Student: The target is a universal stress protein from a Planctomycetaceae bacterium: MINMRRILLPTDFSHFSQPAVLFACGLVDKFHAELHVLHVEEDLRDLLPDFGMGIDLQPFREAWTQSHDKREVEILARLSDVLDHEWKQGKQTTIAAKNGKPDLEITQYANEHEIDLIVMGTHGRTGLSHAMIGSVAEKIIRMAPCPVMTIRAGEHQFEMP

The starting binder is this nanobody: EVQLVESGGGLVQPGGSLRLSCAASGSISSIKYQAWYRQAPGKGRELVAGIYSSGSIEYADSVKGRFTISRDNAKNTLYLQMNSLRPEDTAVYYCAFILGEPIHGNLYLYWGQGTLVTVSS

Here is the predicted structure of the unmutated complex.
Amino acid sequence: MINMRRILLPTDFSHFSQPAVLFACGLVDKFHAELHVLHVEEDLRDLLPDFGMGIDLQPFREAWTQSHDKREVEILARLSDVLDHEWKQGKQTTIAAKNGKPDLEITQYANEHEIDLIVMGTHGRTGLSHAMIGSVAEKIIRMAPCPVMTIRAGEHQFEMP
Amino acid sequence: EVQLVESGGGLVQPGGSLRLSCAASGSISSIKYQAWYRQAPGKGRELVAGIYSSGSIEYADSVKGRFTISRDNAKNTLYLQMNSLRPEDTAVYYCAFILGEPIHGNLYLYWGQGTLVTVSS
Repeated sequence: MINMRRILLPTDFSHFSQPAVLFACGLVDKFHAELHVLHVEEDLRDLLPDFGMGIDLQPFREAWTQSHDKREVEILARLSDVLDHEWKQGKQTTIAAKNGKPDLEITQYANEHEIDLIVMGTHGRTGLSHAMIGSVAEKIIRMAPCPVMTIRAGEHQFEMP
Repeated sequence: EVQLVESGGGLVQPGGSLRLSCAASGSISSIKYQAWYRQAPGKGRELVAGIYSSGSIEYADSVKGRFTISRDNAKNTLYLQMNSLRPEDTAVYYCAFILGEPIHGNLYLYWGQGTLVTVSS
């Protein structure tokens, strides 16, 4: 039997993740669990490899680094708005962010915080059909240290308690 | 583990002043950002002022020249000096800290419970 003390809700802010938010909040209410909301931001410096083509990328890397702190603040503030402010009163919620690869950082976070269940959407920002699982979700399902509940956006209506 | 407690709110006349304090307790690790937000009735929460770990400061346009954010990192305390208060400054004021976790590099956002500021005759 799963002991539902801590639930992890990774999110990419897309409307495709909204059903997962609602489901996670329902489970928190049912089991009186802690809710951790996490966003993993890929670092643009990792997406712009050093090509060694005589182009100096140092000014871009410096500009990215200087704006990074502001992006972190904005991400965390936006992340706290994922949960309804009235609902979260009296709840144990943790708002966290990290830079890195989503599949790796989400599974590491789950391990570190002894998460009992990951609740997530099946699609990211790409908006793939509801019949397909996104590449990040697929990797998390394989790698997670705990059960993973994937919530499909689509024609189903969610009715939560 | 980390708790933020605001104080210093109250009722004040237009043109008056208040000083808000936010005391942080618990395991205060690497402070990355400290800020004041406010939420007026029926409105969303908005940034008022923030300080980055670098010491860089930002203000909402509506409070520039009237409000001053400051901190005492030895006491893990954040302050907001509010001068020339206006009725539109009426809101619940929340402090927020972003802390860095050193081993895994996670960033955590903590909110206080808020303190009410009412500006009215």

How does it sit?

Tutor: Structures and binding effects here are all inferred by computation, never observed. Numbering runs sequentially along each chain. The binder's CDR3 lies along a target strand, making backbone hydrogen bonds to Ile95, Ala97 and Lys98, and reaches a helix bearing Tyr109, Glu112 and His113. CDR1, CDR2 and more of CDR3 cover another target helix, from Asp69 to Ser80. Each mutant is compared with the incumbent, the best design so far.

Student: In the binder's CDR3, Ile98 rests on the target's Val73 and Leu76, while Glu101 has no steady contact. How do Ile98Phe and Glu101Tyr together change affinity?

Tutor: They probably lower it greatly, and no reliable pose emerges. Phenylalanine may be too bulky against the helix, but either replacement could be responsible.

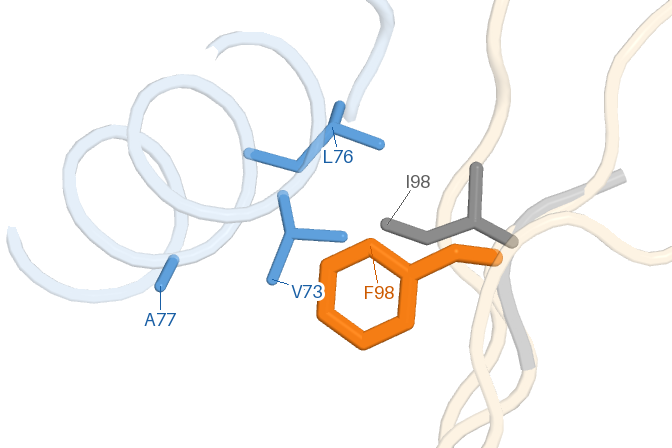
Ile98Phe near the target's Val73 and Leu76, with the old side chain gray, the new one orange and target residues blue. Each close-up shows one of several predicted models, with close polar atoms joined by dashes; a bond that most other predictions lack is treated as absent in the text.

Student: Asn106 in CDR3 touches the target's Tyr109 and hydrogen-bonds to Glu112. Would Asn106Lys be an upgrade?

Tutor: No, a large predicted downgrade, with no dependable pose. Lysine might seem to suit the target's Glu112, but the target's Lys98 is also nearby and could repel it.

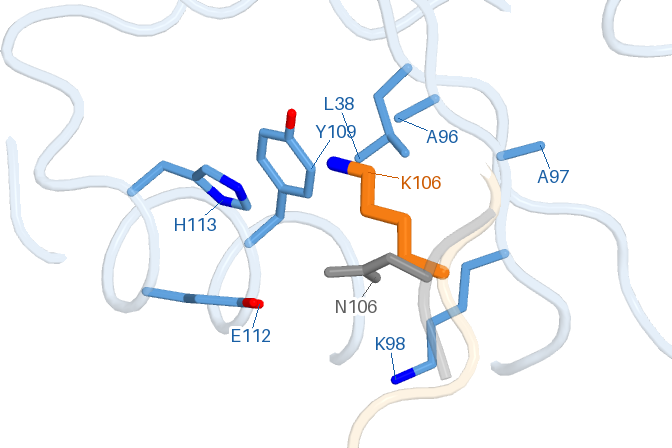
Asn106Lys laid onto the earlier design's pose, near the target's Lys98, Tyr109 and Glu112.

Student: His104 in CDR3 touches and hydrogen-bonds to the target's Glu112, and has a backbone bond to its Lys98. How does His104Lys look?

Tutor: Unremarkable, with predicted binding about unchanged, so the incumbent stays. Lysine keeps the backbone bond and the packing but drops the bond to Glu112, and the binder's Asn106 leaves the target's Tyr109. Those lost contacts seem dispensable.

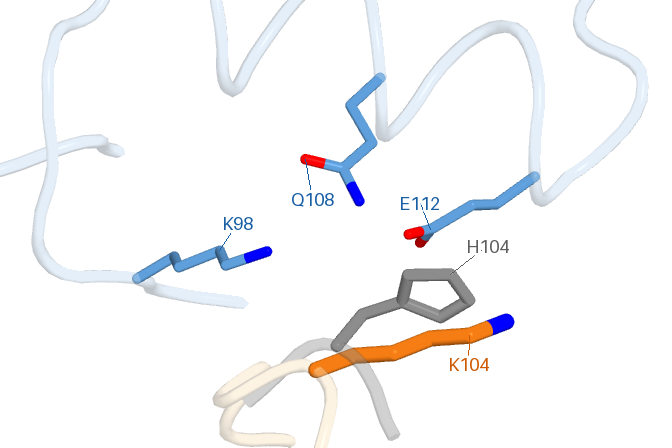
His104Lys with the target's Lys98, Gln108 and Glu112.

Student: Tyr33 in CDR1 lies against the target's Val73. Does the Tyr33Glu mutant gain or lose affinity?

Tutor: It is predicted to lose a great deal, and its placement becomes uncertain. A carboxylate plausibly fits poorly beside nonpolar Val73 and the target's acidic Asp69.

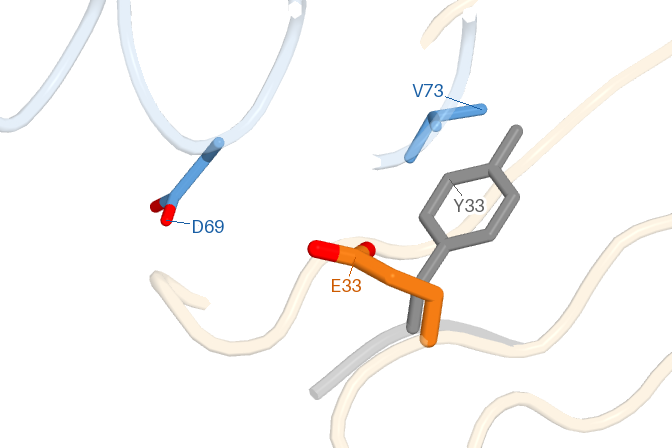
Tyr33Glu with the target's Asp69 and Val73.

Student: Tyr108 in CDR3 covers the target's Thr94, Ala96 and His113, and hydrogen-bonds to that histidine. What does Tyr108Lys do to affinity?

Tutor: It probably lowers it sharply, leaving no convincing pose. A flexible, charged chain is likely a poor substitute for a broad ring lying across the strand.

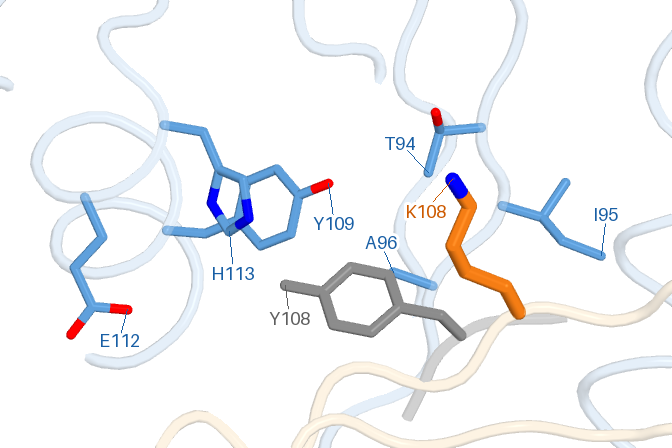
Tyr108Lys with the target's Thr94, Ala96 and His113.

Student: Suppose we combine Tyr33Asn with Leu107Asp. Tyr33 touches the target's Val73; Leu107, in CDR3, touches its Glu72 and Leu76 and pairs backbones with Ala97. An upgrade?

Tutor: Yes, a predicted upgrade, and this becomes the incumbent. Asn33 still touches Val73. Asp107 keeps the backbone bond and the Glu72 contact, but leaves Leu76 and puts two negative charges close together. These contacts don't explain the gain, and neither replacement can take the credit alone.

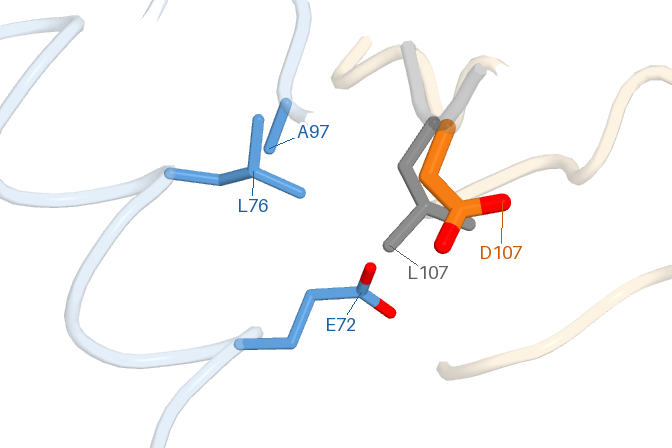
Leu107Asp with the target's Glu72, Leu76 and Ala97.

Student: Tyr52 in CDR2 spans the target's Asp69, Lys70 and Val73. How does Tyr52Ala look?

Tutor: Very poor; modelled binding deteriorates and no trustworthy pose remains. A methyl group presumably cannot cover the stretch of helix that the ring did.

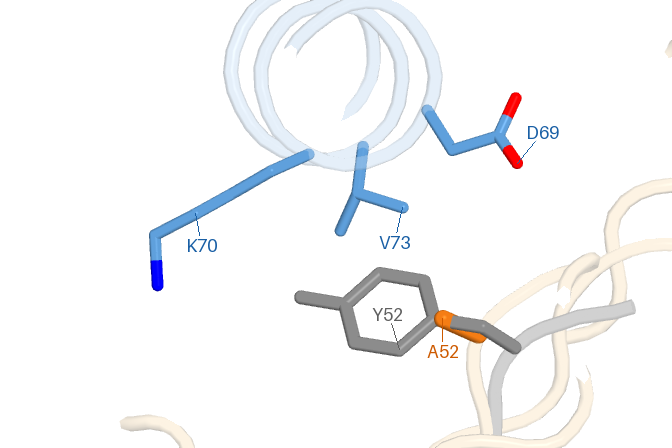
Tyr52Ala laid onto the earlier design's pose, near the target's Asp69, Lys70 and Val73.

Student: Ser53 in CDR2 grazes the target's Asp69, and the binder's Asp107 sits against Glu72 while bonding to Ala97. Does Ser53Gly with Asp107Asn gain or lose affinity?

Tutor: It loses predicted affinity. Asn107 keeps the backbone bond and hydrogen-bonds to Glu72, which looks favorable. However, Gly53 has no steady contact, and the binder's Glu101 ends up near the target's like-charged Glu112. Glycine may loosen CDR2, though the two effects can't be separated.

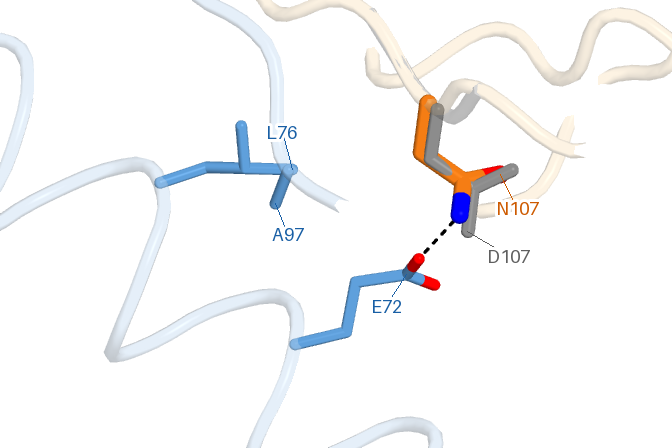
Asp107Asn with the target's Glu72, Leu76 and Ala97.

Student: Again from Ser53, with its slight touch on the target's Asp69, how does Ser53Tyr change affinity?

Tutor: It probably lowers it greatly. Tyr53 makes a backbone hydrogen bond to Asp69, so the contacts don't account for the drop. The ring may be hard to accommodate in this loop.

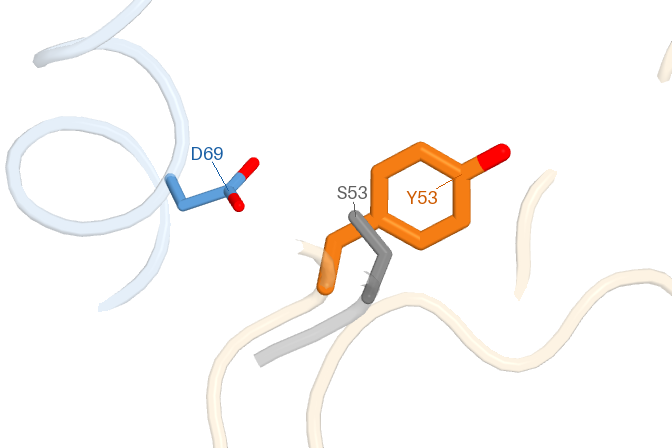
Ser53Tyr with the target's Asp69.

Student: Suppose the binder's Ile98, on the target's Val73 and Leu76, gets the replacement Ile98Lys. Would that help?

Tutor: No, it is a large predicted downgrade, without a reliable pose. Burying a charge against those nonpolar side chains is likely costly, even with the target's Glu72 nearby.

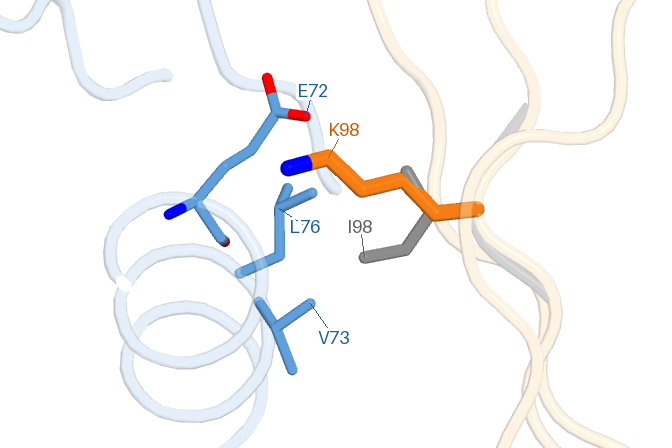
Ile98Lys laid onto the earlier design's pose, near the target's Glu72, Val73 and Leu76.

Student: Leu109 in CDR3 nestles against the target's Leu76 and Ile95, pairing backbones with the latter. How does Leu109Ile look?

Tutor: Very promising: predicted binding improves greatly, giving a new incumbent. Ile109 keeps the same contacts. Elsewhere, the binder's Asn33 now touches the target's Asp69 and hydrogen-bonds to Glu72, and framework Tyr37 meets Val73. The binder's Tyr108 stops packing against the target's His113. Isoleucine branches near the backbone and favors strand conformations, so it may steady the pairing and reseat the binder.

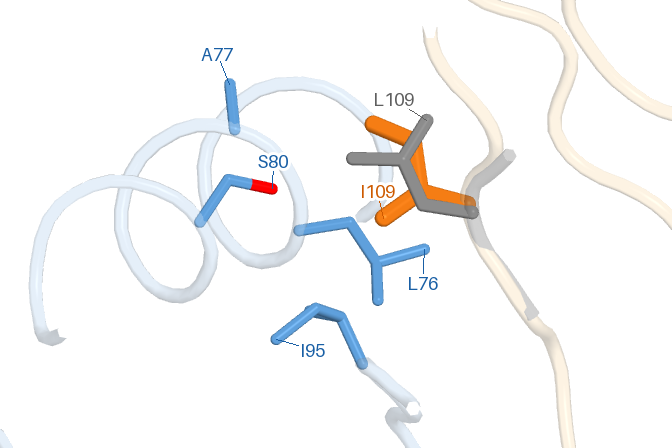
Leu109Ile with the target's Leu76 and Ile95.

Student: The binder's Asn106 began by touching the target's Tyr109 and bonding to Glu112. Does Asn106Tyr gain or lose affinity?

Tutor: It gains predicted affinity and takes over as incumbent. The ring lies against the target's Leu38, Lys98 and Tyr109, with hydrogen bonds to the backbone of its Glu105 and Tyr109. Filling this space between strand and helix with an uncharged ring apparently outweighs losing the Glu112 bond.

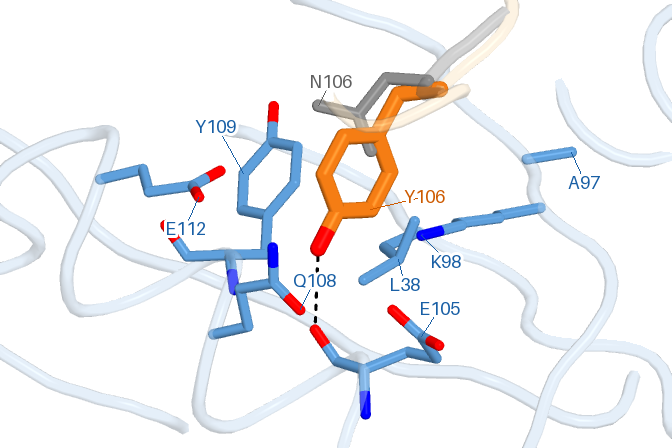
Asn106Tyr with the target's Leu38, Lys98, Glu105 and Tyr109.

Student: The binder's Tyr108 still covers the target's Thr94 and Ala96 and bonds to His113. How does Tyr108His change affinity?

Tutor: It probably lowers it greatly. His108 bonds to the backbone of the target's Ile95 but gives up tyrosine's contacts. The binder also loses backbone bonds from Ile109 to Ile95 and from Ser53 to the target's Asp69, although its Glu101 picks up His113. As with lysine, tyrosine's broad face and reach seem to be missed.

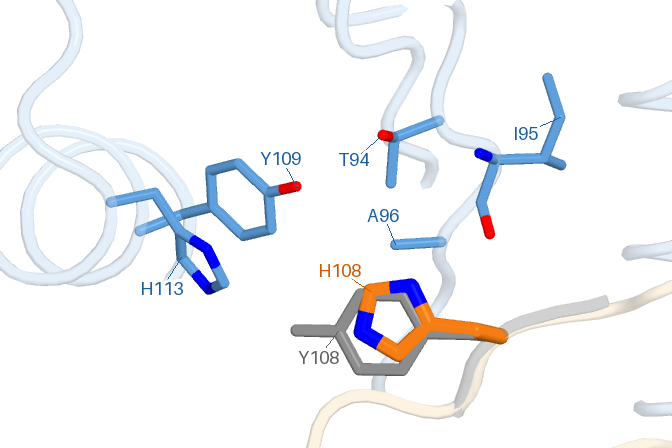
Tyr108His with the target's Thr94, Ile95, Ala96 and His113.

Student: The binder's Asn33 touches the target's Asp69 and Val73 and hydrogen-bonds to Glu72. Would Asn33Arg be an upgrade?

Tutor: No, a large predicted downgrade, despite the acidic neighbors. Arg33 keeps only Val73. The binder's Tyr37 leaves the target's Val73 and Ala77, and Tyr52 leaves Lys70, while Tyr106 adds contacts with Glu112 and His113. Since glutamate also fared badly, this spot may prefer a neutral side chain.

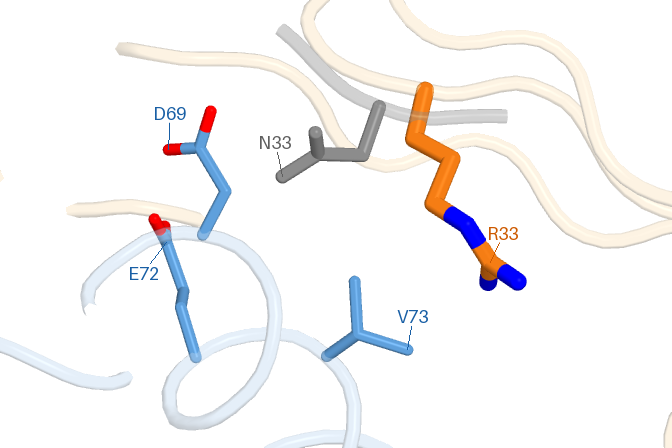
Asn33Arg with the target's Asp69, Glu72 and Val73.

Student: In CDR3, Gly105 brushes the target's Ala97 and Lys98, and Tyr106 lies against its Leu38, Lys98 and Tyr109, with hydrogen bonds to the helix backbone. How does Gly105Asp with Tyr106Ile look?

Tutor: Very poor; expected binding deteriorates. Asp105 only grazes Lys98, and Ile106 keeps Lys98 and Tyr109 but loses Leu38 and the hydrogen bonds. The binder's Tyr37 and Glu58 also stop packing on the target's Val73 and Lys70, respectively. Losing the ring or glycine's flexibility could each contribute.

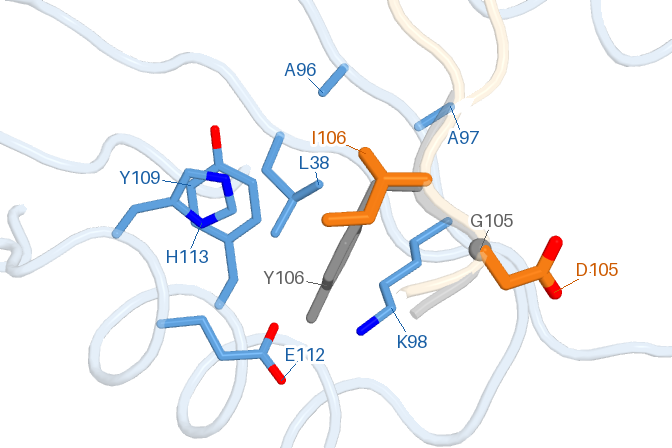
Tyr106Ile and Gly105Asp with the target's Leu38, Ala97, Lys98 and Tyr109.

Student: The binder's Ile98 now touches the target's Glu72, Val73 and Leu76. Does Ile98Ala gain or lose affinity?

Tutor: It is predicted to lose heavily. Ala98 makes no steady contact, the binder's Asn33 and Tyr37 both leave Val73, and Ser53 loses its backbone bond to the target's Asp69. New contacts with the target's Glu72 and Glu112 don't compensate. Taken with the other replacements here, this suggests a need for a mid-sized nonpolar side chain.

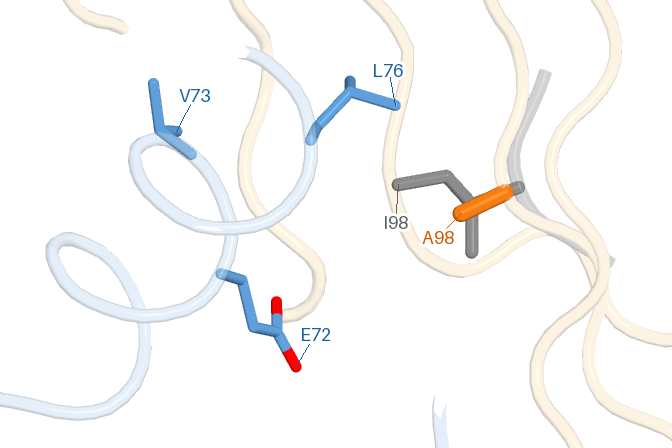
Ile98Ala with the target's Glu72, Val73 and Leu76.

Student: Which design comes out best?

Tutor: The one carrying Tyr33Asn, Asn106Tyr, Leu107Asp and Leu109Ile, with a confidently modelled interface and far better predicted binding than the start: EVQLVESGGGLVQPGGSLRLSCAASGSISSIKNQAWYRQAPGKGRELVAGIYSSGSIEYADSVKGRFTISRDNAKNTLYLQMNSLRPEDTAVYYCAFILGEPIHGYDYIYWGQGTLVTVSS

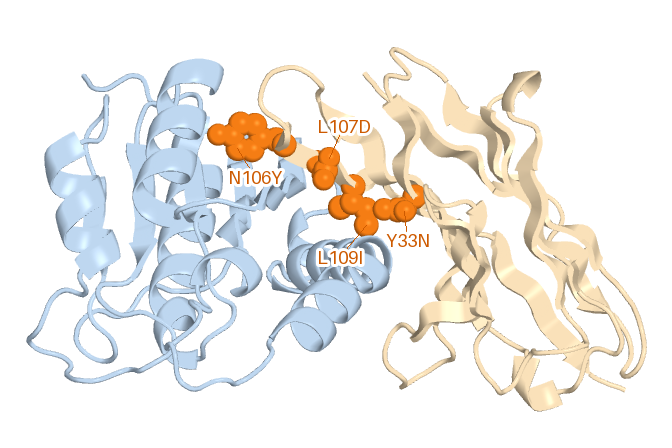
The final complex, with the target pale blue, the binder pale orange and the changed side chains as orange spheres.

Student: So what does this target want from a binder?

Tutor: The predictions favor a CDR3 that pairs backbones with the target's Ile95 and Ala97, with isoleucine at binder position 109. They favor tyrosine at binder 106, between strand and helix, and at 108, across the target's Thr94 and Ala96.

For the target's helix around Val73 and Leu76, they favor isoleucine at binder 98, tyrosine at 52, serine at 53 and a neutral residue such as asparagine at 33. The binder's Lys32 and Glu58 add modelled salt bridges to the target's Glu72 and Lys70, though neither was varied. Binder 104 tolerates lysine, and aspartate at 107 is accommodated, with its own contribution unresolved.

They disfavor shrinking binder positions 52, 98 or 108, putting a bulky ring at 53, and placing charge at 33, 98, 106 or 108, even where an opposite charge on the target looks within reach.